Nanobody mutations at the surface of a bacterial DUF488 protein

The nanobody covered a patch of helices and loops on a bacterial DUF488 domain-containing protein. This surface offered two arginines, a pair of acidic side chains, and nonpolar footholds on a proline, a phenylalanine and a tryptophan.

Target sequence: MLYTASFYHPDHWVGTAYRISRAHPRGQRTNWETQPFLYPSRQLLTEYRDGDVDFAGLTERYREELRTNYNWEADFQDWLNSLKPDEDYTLLCFEPEGEPCHRRVAAAWLLETLPELKLGQMR

Starting nanobody: QVQLVESGGGVVQPGRSLRLSCAASGFTISTYNMGWYRQAPGKQRELVARIWDDGIDINYADSVKGRFTISRDNSKNTMYLQMNSLKPEDTAVYYCAASDGPALRSPNAYWGQGTQVTVSS

Predicted starting complex, target first:
Amino acid sequence: MLYTASFYHPDHWVGTAYRISRAHPRGQRTNWETQPFLYPSRQLLTEYRDGDVDFAGLTERYREELRTNYNWEADFQDWLNSLKPDEDYTLLCFEPEGEPCHRRVAAAWLLETLPELKLGQMR
Amino acid sequence: QVQLVESGGGVVQPGRSLRLSCAASGFTISTYNMGWYRQAPGKQRELVARIWDDGIDINYADSVKGRFTISRDNSKNTMYLQMNSLKPEDTAVYYCAASDGPALRSPNAYWGQGTQVTVSS
């Protein structure tokens, strides 16, 4: 099943945890894998932080970035195909539960792209 | 204007080593995703190694793991590929690529002209 969670709620991490942010919290466990194909671009993050794009705009552009990665990079396709429907995965980022975060956009995109994956919980 | 220039290719015997260089101009490599691709005659261009714009994450093709090492020197604006224990199947033209996004094969990526590596007895 596929989950999303904050770095700050490790009790909500299920199965293999993937960090999908460029930074990680200091003093936290490093008990996660990284998946840089799921990082939003530096430019998109800068525009979002500066207020040049809202979260709806981030969502559209980030989904475009993910589709580009999928279309052009065989190692990303290979990683996607390695995800097993009977195993659990959690996407990790900084934002508190309930706040807008690209981790939920990434999770939605993964569920669309890999229809045998099932949603666990988006936190 | 952006330019990537590969060097360090050559003809070597199996089991020997080569070090490839990719010198960049017109951008700063420290904030770019970069990688090495290779194309053997009659084959599609394939990823060899990737170094991510976070400066930490590195990926290798299974066929080169443990033999090849990607690195970069930001002070020289140059990426490297150390190729050890070379095999005949490593014979290819090697290309460096750079992008501000993860997709190094996308139309917006920058590419070098390539350097030939030939491994033969």
């Amino acid at each position: 099943m596929l989950y999303t969670a904050s770095f700050y709620h490790p009790d909500h991490w299920v199965g293999t945890a993937y960090r999908i942010s460029r930074a990680h919290p200091r003093g936290q466990r490093t008990n996660w894998e990284t998946q840089p194909f799921l990082y939003p671009s530096r430019q998109l993050l800068t525009e979002y932080r500066d207020g040049d794009v809202d979260f709806a705009g981030l969502t559209e552009r980030y989904r475009e970035e993910l589709r580009t990665n999928y279309n052009w990079e065989a190692d990303f396709q290979d990683w996607l195909n390695s995800l097993k429907p009977d195993e659990d995965y959690t996407l990790l980022c900084f934002e508190p539960e309930g706040e807008p975060c690209h981790r939920r956009v990434a999770a939605a995109w993964l569920l669309e792209t890999l229809p045998e994956l099932k949603l666990g919980q988006m936190r | 204007q952006v330019q990537l220039v590969e060097s360090g290719g050559g003809v070597v015997q199996p089991g020997r080593s080569l070090r490839l260089s990719c010198a960049a101009s017109g951008f700063t490599i420290s904030t770019y995703n970069m990688g090495w691709y290779r194309q053997a005659p009659g084959k599609q261009r394939e990823l060899v190694a990737r170094i991510w714009d976070d400066g930490i994450d590195i990926n290798y093709a299974d066929s080169v793991k443990g033999r090849f090492t990607i690195s970069r020197d930001n002070s020289k604006n140059t990426m490297y590929l150390q190729m050890n224990s070379l095999k005949p199947e490593d014979t290819a033209v090697y290309y460096c690529a750079a992008s501000d996004g993860p997709a190094l094969r996308s139309p917006n990526a920058y590419w070098g002209q390539g350097t030939q590596v030939t491994v033969s007895s």

All structures, and all effects on binding, were computed rather than measured. Numbering is sequential along each chain and follows no antibody scheme.

In the starting design, the first reference, CDR2 paired Arg50 with the target's Glu73 and Asp75, paired Asp53 with its Arg22 and Arg42, and laid Trp52 on its Pro36 and Phe37. CDR3 ran across target Trp72 and Glu73, and framework Tyr37 also hydrogen-bonded to that glutamate. Every mutation was in the nanobody, and each mutant was built on and compared with the reference, the best design so far.

1. Arg50 to Lys with Pro102 to Asn was predicted to be deleterious. In CDR2, lysine kept both salt bridges but lost arginine's packing against target Phe37. In CDR3, asparagine exchanged proline's contacts with target Phe37 and Asn69 for hydrogen bonds to the backbone of Pro36 and Tyr39. Both mutations thus withdrew from the same aromatic ring, which may have been the cost.

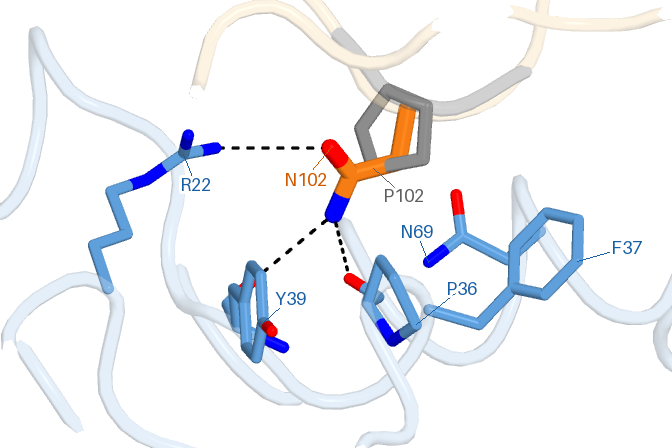
Pro102 to Asn, with the old side chain in gray, the new one in orange, and target residues including Pro36, Phe37 and Tyr39 in blue. Throughout, dashed lines are the polar contacts of just the one model drawn; the text counts only contacts that most of the models share.

2. Asp100 to Pro and Arg105 to Ile, both in CDR3, were together predicted to be deleterious. Asp100 had only grazed target Gln43, and proline found no lasting contact. Isoleucine still lay against target Trp72 and kept the backbone hydrogen bond to Glu73, but no longer packed against that glutamate. This loss, or proline's constraint on the loop, could have been responsible.

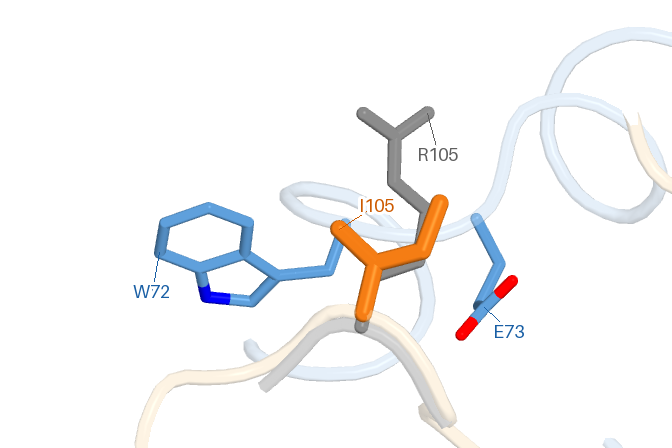
Arg105 to Ile beside target Trp72 and Glu73.

3. Pro102 to Asn with Arg105 to Ser was predicted to be beneficial, and this mutant became the reference. Asn102 again reached the target backbone at Pro36 and Tyr39. Serine gave up arginine's packing but kept the backbone bond to target Glu73 and added one from its hydroxyl, a good partner for a carboxylate. These gains apparently outweighed the losses, which included a backbone hydrogen bond between binder Asp53 and target Arg42.

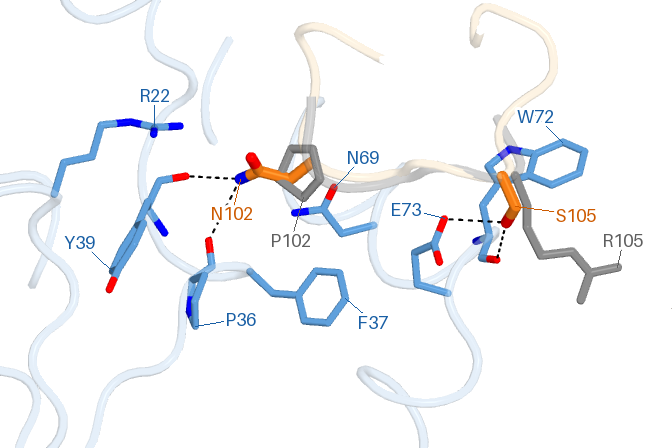
Pro102 to Asn and Arg105 to Ser, with target Pro36, Tyr39, Trp72 and Glu73.

4. For Arg50 to Leu with Ser106 to Tyr, the prediction was strongly deleterious. Arg50 had bridged target Glu73 and Asp75, while Ser106 in CDR3 had rested on target Trp72. The mutant could not be placed reliably, so its contacts were unknown. Leucine cannot form salt bridges, however, and tyrosine may have been too bulky beside the tryptophan.

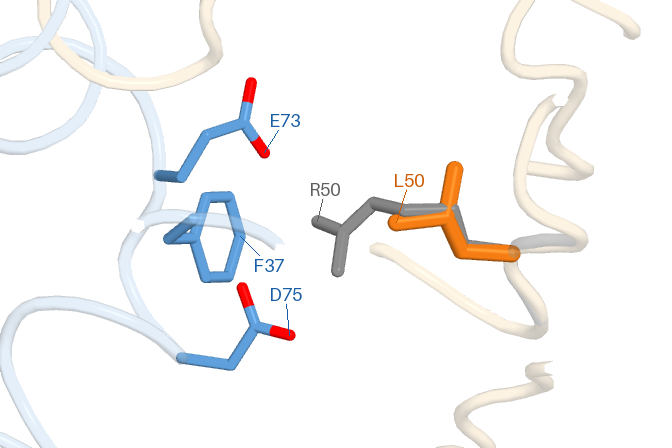
Arg50 to Leu, laid onto the reference pose near target Phe37, Glu73 and Asp75.

5. Mutating Asp57 to Phe and Asn102 to Phe was predicted to be highly deleterious. Asp57 in CDR2 had hydrogen-bonded to target Thr34 and Tyr39, which the new ring merely brushed. Phe102 packed against target Phe37 and Tyr39 but lost asparagine's bonds to the backbone, and binder Tyr37 let go of target Glu73. Nonpolar contact seemed a poor substitute for these polar links.

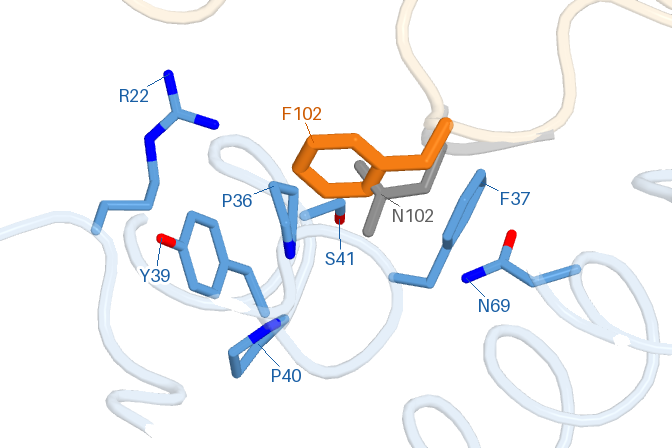
Asn102 to Phe among target Pro36, Phe37, Tyr39 and Asn69.

6. Ile29 to Phe with Arg50 to Lys had a beneficial predicted effect, and both were carried into the new reference. Position 29 in CDR1 made no stable target contact before or after. Lysine kept both salt bridges and shifted its packing from target Phe37 to Asp75, which binder Leu47 and Asn59 now also engaged. Binder Asn102 gained contact with target Phe37 but lost its bond to Tyr39. A closer fit around Asp75 may have helped, though Lys50 and Asn102 had fared poorly together in mutant 1, suggesting that residue 29 or 105 mattered too.

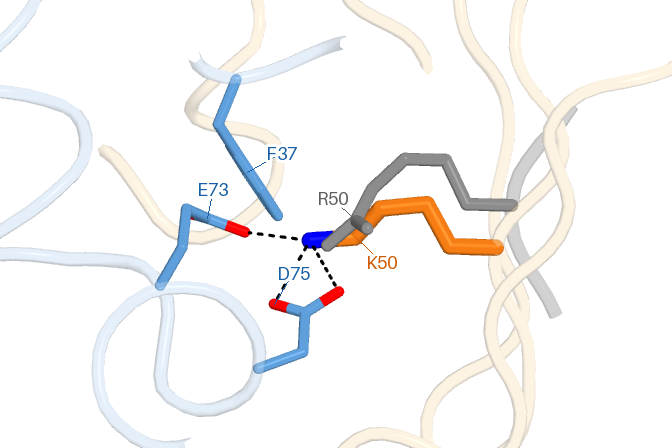
Arg50 to Lys with target Phe37, Glu73 and Asp75.

7. Ala103 to Ser and Ser105 to Thr, in CDR3, were predicted to be deleterious as a pair. Ser103 retained alanine's packing against target Glu73 and added a hydrogen bond to it. Thr105 kept the bonds to Glu73 and traded packing on target Trp72 for a bond to its backbone. The contacts did not explain the result.

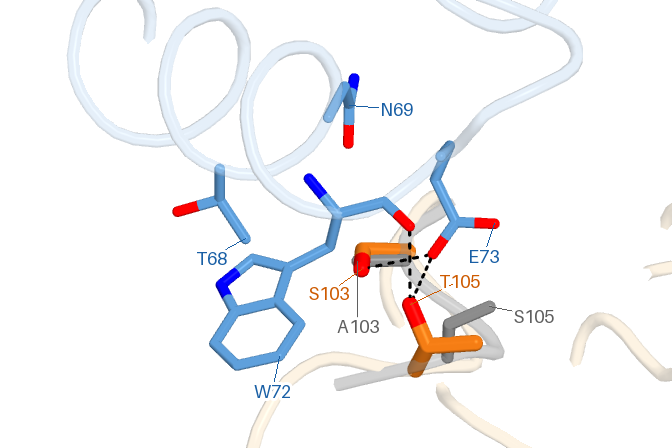
Ala103 to Ser and Ser105 to Thr near target Thr68, Asn69, Trp72 and Glu73.

8. Asp57 to His with Asn59 to Tyr, both in CDR2, was predicted to be strongly deleterious. Histidine preserved the hydrogen bond to target Thr34 but not the one to Tyr39. Tyr59 leaned on target Asp75, where asparagine had hydrogen-bonded, and bonded to Asp78 instead. The new link presumably did not make up for the original ones or for the missing carboxylate.

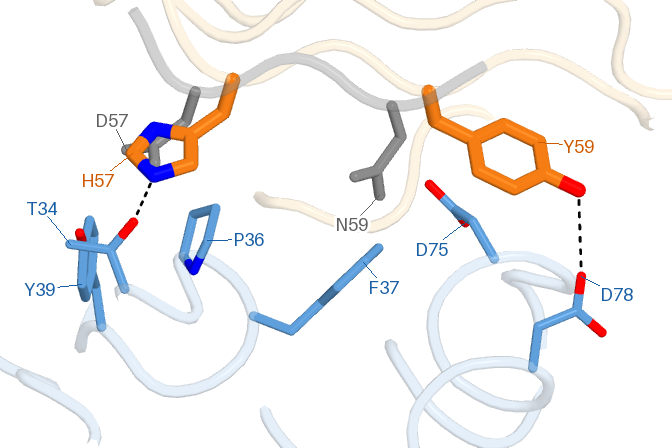
Asp57 to His and Asn59 to Tyr, with target Thr34, Tyr39, Asp75 and Asp78.

9. A severely deleterious effect was predicted for Asp57 to Tyr with Ser105 to His. Tyr57 stayed on target Pro36 but abandoned Thr34 and Tyr39 for a hydrogen bond to Asp75. His105 lacked serine's side-chain bond to target Glu73. Framework Tyr37 and Leu47 also lost their contacts with the acidic pair, suggesting that the larger rings disturbed the fit beyond their own sites.

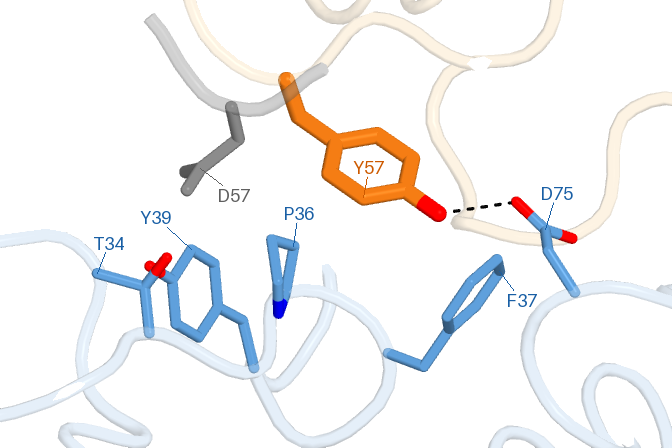
Asp57 to Tyr among target Thr34, Pro36, Tyr39 and Asp75.

10. Asp53 to Arg with Asn102 to Ile was predicted to be highly deleterious. No dependable model of the complex emerged. Asp53 had formed salt bridges with target Arg22 and Arg42, so reversing its charge probably introduced repulsion. Isoleucine also had no side-chain donor to replace asparagine's bond to the backbone of target Pro36.

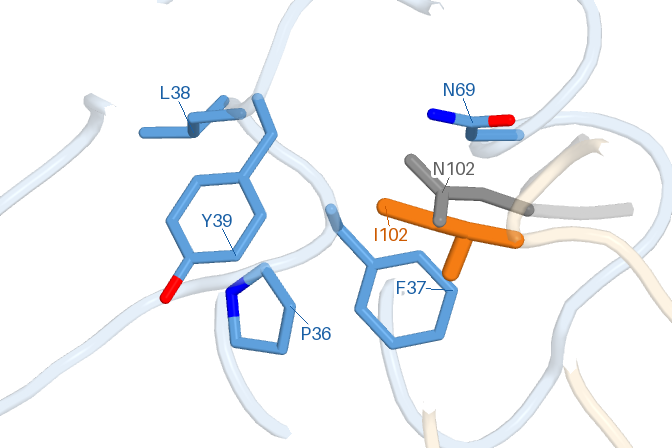
Asn102 to Ile, superposed on the reference pose beside target Pro36, Phe37 and Tyr39.

11. Returning Lys50 to Arg while mutating Asn102 to Ile was predicted to be strongly deleterious. Arginine kept the salt bridges and regained target Phe37, but binder Leu47 and Asn59 disengaged from target Asp75. Isoleucine lay against target Phe37 and Asn69, as the original proline had, without bonding to the backbone. Packing on Phe37 was apparently not enough to offset these losses.

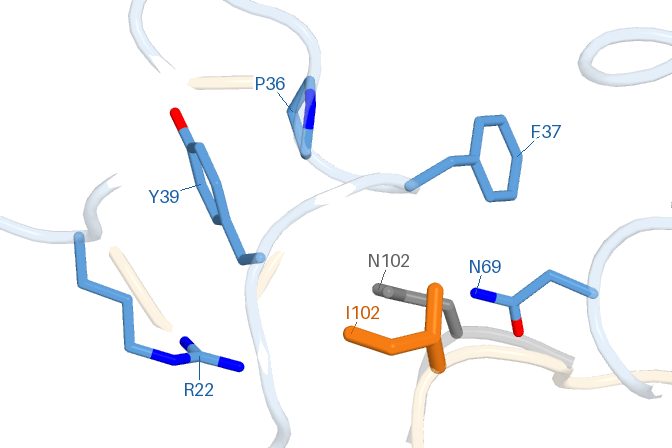
Asn102 to Ile with target Pro36, Phe37, Tyr39 and Asn69.

12. Ala103 to Trp with Ser106 to Leu came out as severely deleterious in the prediction. Tryptophan reached target Phe37 as well as Glu73, whereas leucine scarcely met target Trp72, on which serine had rested. Binder Asn102 lost Phe37, and binder Tyr37 and Leu104 lost their hydrogen bonds to Glu73. The added bulk may have pushed CDR3 out of position.

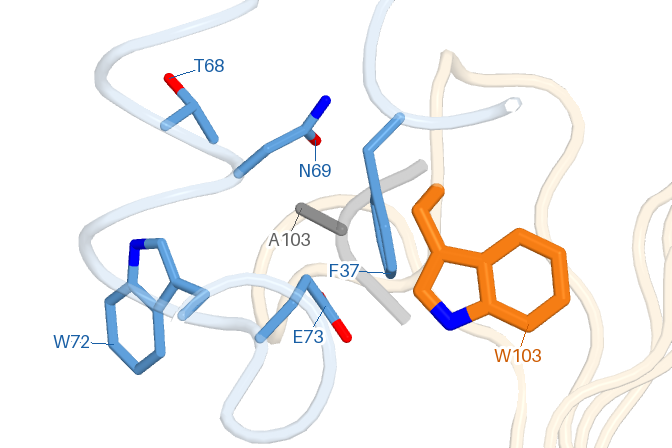
Ala103 to Trp near target Phe37, Trp72 and Glu73.

13. Ala103 to Lys and Ser105 to Met were jointly predicted to be highly deleterious. Lysine added target Thr68 to alanine's contact with Glu73, yet formed no salt bridge. Methionine retained target Trp72 but lacked the hydroxyl bond to Glu73, and binder Ser106 came away from Trp72. An unpaired charge and a lost hydrogen bond were both plausible costs.

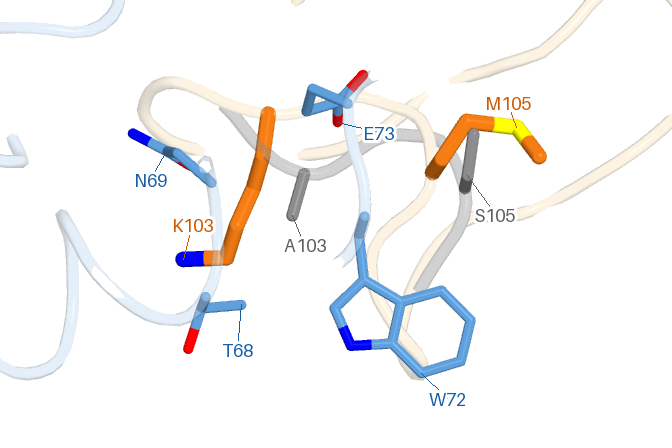
Ala103 to Lys and Ser105 to Met beside target Thr68, Trp72 and Glu73.

14. Lys50 to Arg with Asn102 to Thr was predicted to be deleterious. Arginine again touched target Phe37, while binder Asn59 lost target Asp75. Threonine left target Pro36 and Phe37 to hydrogen-bond with Asn69, which the backbone of binder Ala103 also reached. The penalty was smaller than in mutant 11, which differed only in having Ile102, so a polar residue seemed better tolerated here.

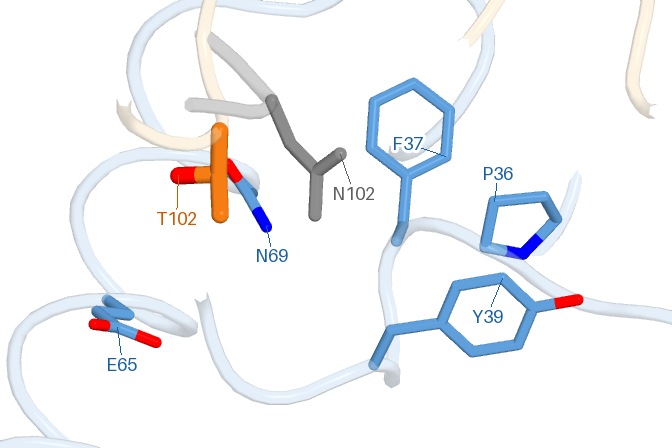
Asn102 to Thr among target Pro36, Phe37 and Asn69.

15. For Asn102 to Thr with Ala103 to Ser, the predicted effect was strongly deleterious. Threonine again exchanged target Pro36 and Phe37 for Asn69, and serine added a hydrogen bond to target Glu73. Losing asparagine's hold may have hurt. Ser103 had also featured in mutant 7, hinting that its bond did not repay the cost of stripping water from a hydroxyl.

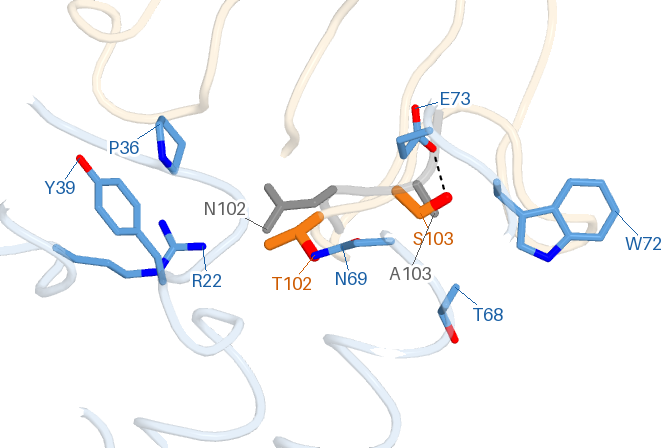
Asn102 to Thr and Ala103 to Ser, with target Pro36, Asn69 and Glu73.

16. Asp54 to Asn with Ala109 to Gly was predicted to be beneficial, and both were kept. Neither original residue had held a steady target contact. Asn54 in CDR2 only skimmed target Tyr39, and Gly109 in CDR3 stayed clear. Elsewhere, binder Asn102 regained its bond to the backbone of target Tyr39, and binder Ser105 swapped packing on target Trp72 for a bond to its backbone. The benefit was probably indirect, through a small resettling of the loops.

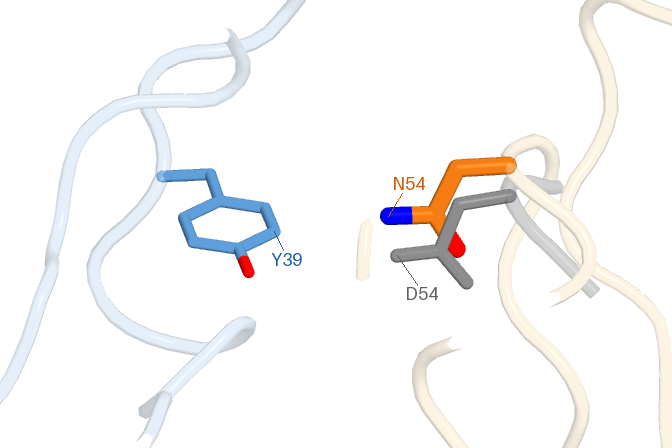
Asp54 to Asn beside target Tyr39.

Mutant 16 was the best design overall, with a confidently modelled interface and far better predicted binding than the start. It carried Ile29 to Phe, Arg50 to Lys, Asp54 to Asn, Pro102 to Asn, Arg105 to Ser and Ala109 to Gly.

Final nanobody: QVQLVESGGGVVQPGRSLRLSCAASGFTFSTYNMGWYRQAPGKQRELVAKIWDNGIDINYADSVKGRFTISRDNSKNTMYLQMNSLKPEDTAVYYCAASDGNALSSPNGYWGQGTQVTVSS

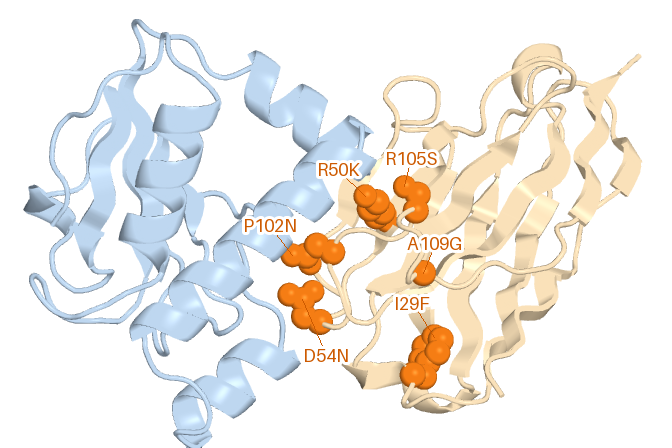
The final complex, with the target in pale blue, the nanobody in pale orange, and side chains that differ from the start as orange spheres.

Because the mutations came in pairs, preferences at single positions remained inferences. The predictions favored matched charges, with a positive residue at binder position 50, lysine in the best design, facing target Glu73 and Asp75, and Asp53 facing target Arg22 and Arg42. They also favored short polar side chains: Asp57 for target Thr34 and Tyr39, Asn59 for target Asp75, Asn102 for the target backbone at Pro36 and Tyr39, and Ser105 for target Glu73, alongside binder Tyr37 and the Leu104 backbone. Binder Leu47, Trp52 and Pro107, never mutated, supplied packing, while small Ala103 and Ser106 suited the surface around target Glu73 and Trp72.

The predictions argued against removing or reversing the paired charges, placing rings at position 57, using large hydrophobic residues at 102, or enlarging Ala103, Ser105 or Ser106. Extra hydrogen bonds alone did not ensure a predicted gain, and the favored binder made its bonds largely with compact residues that let the loops lie close to the target.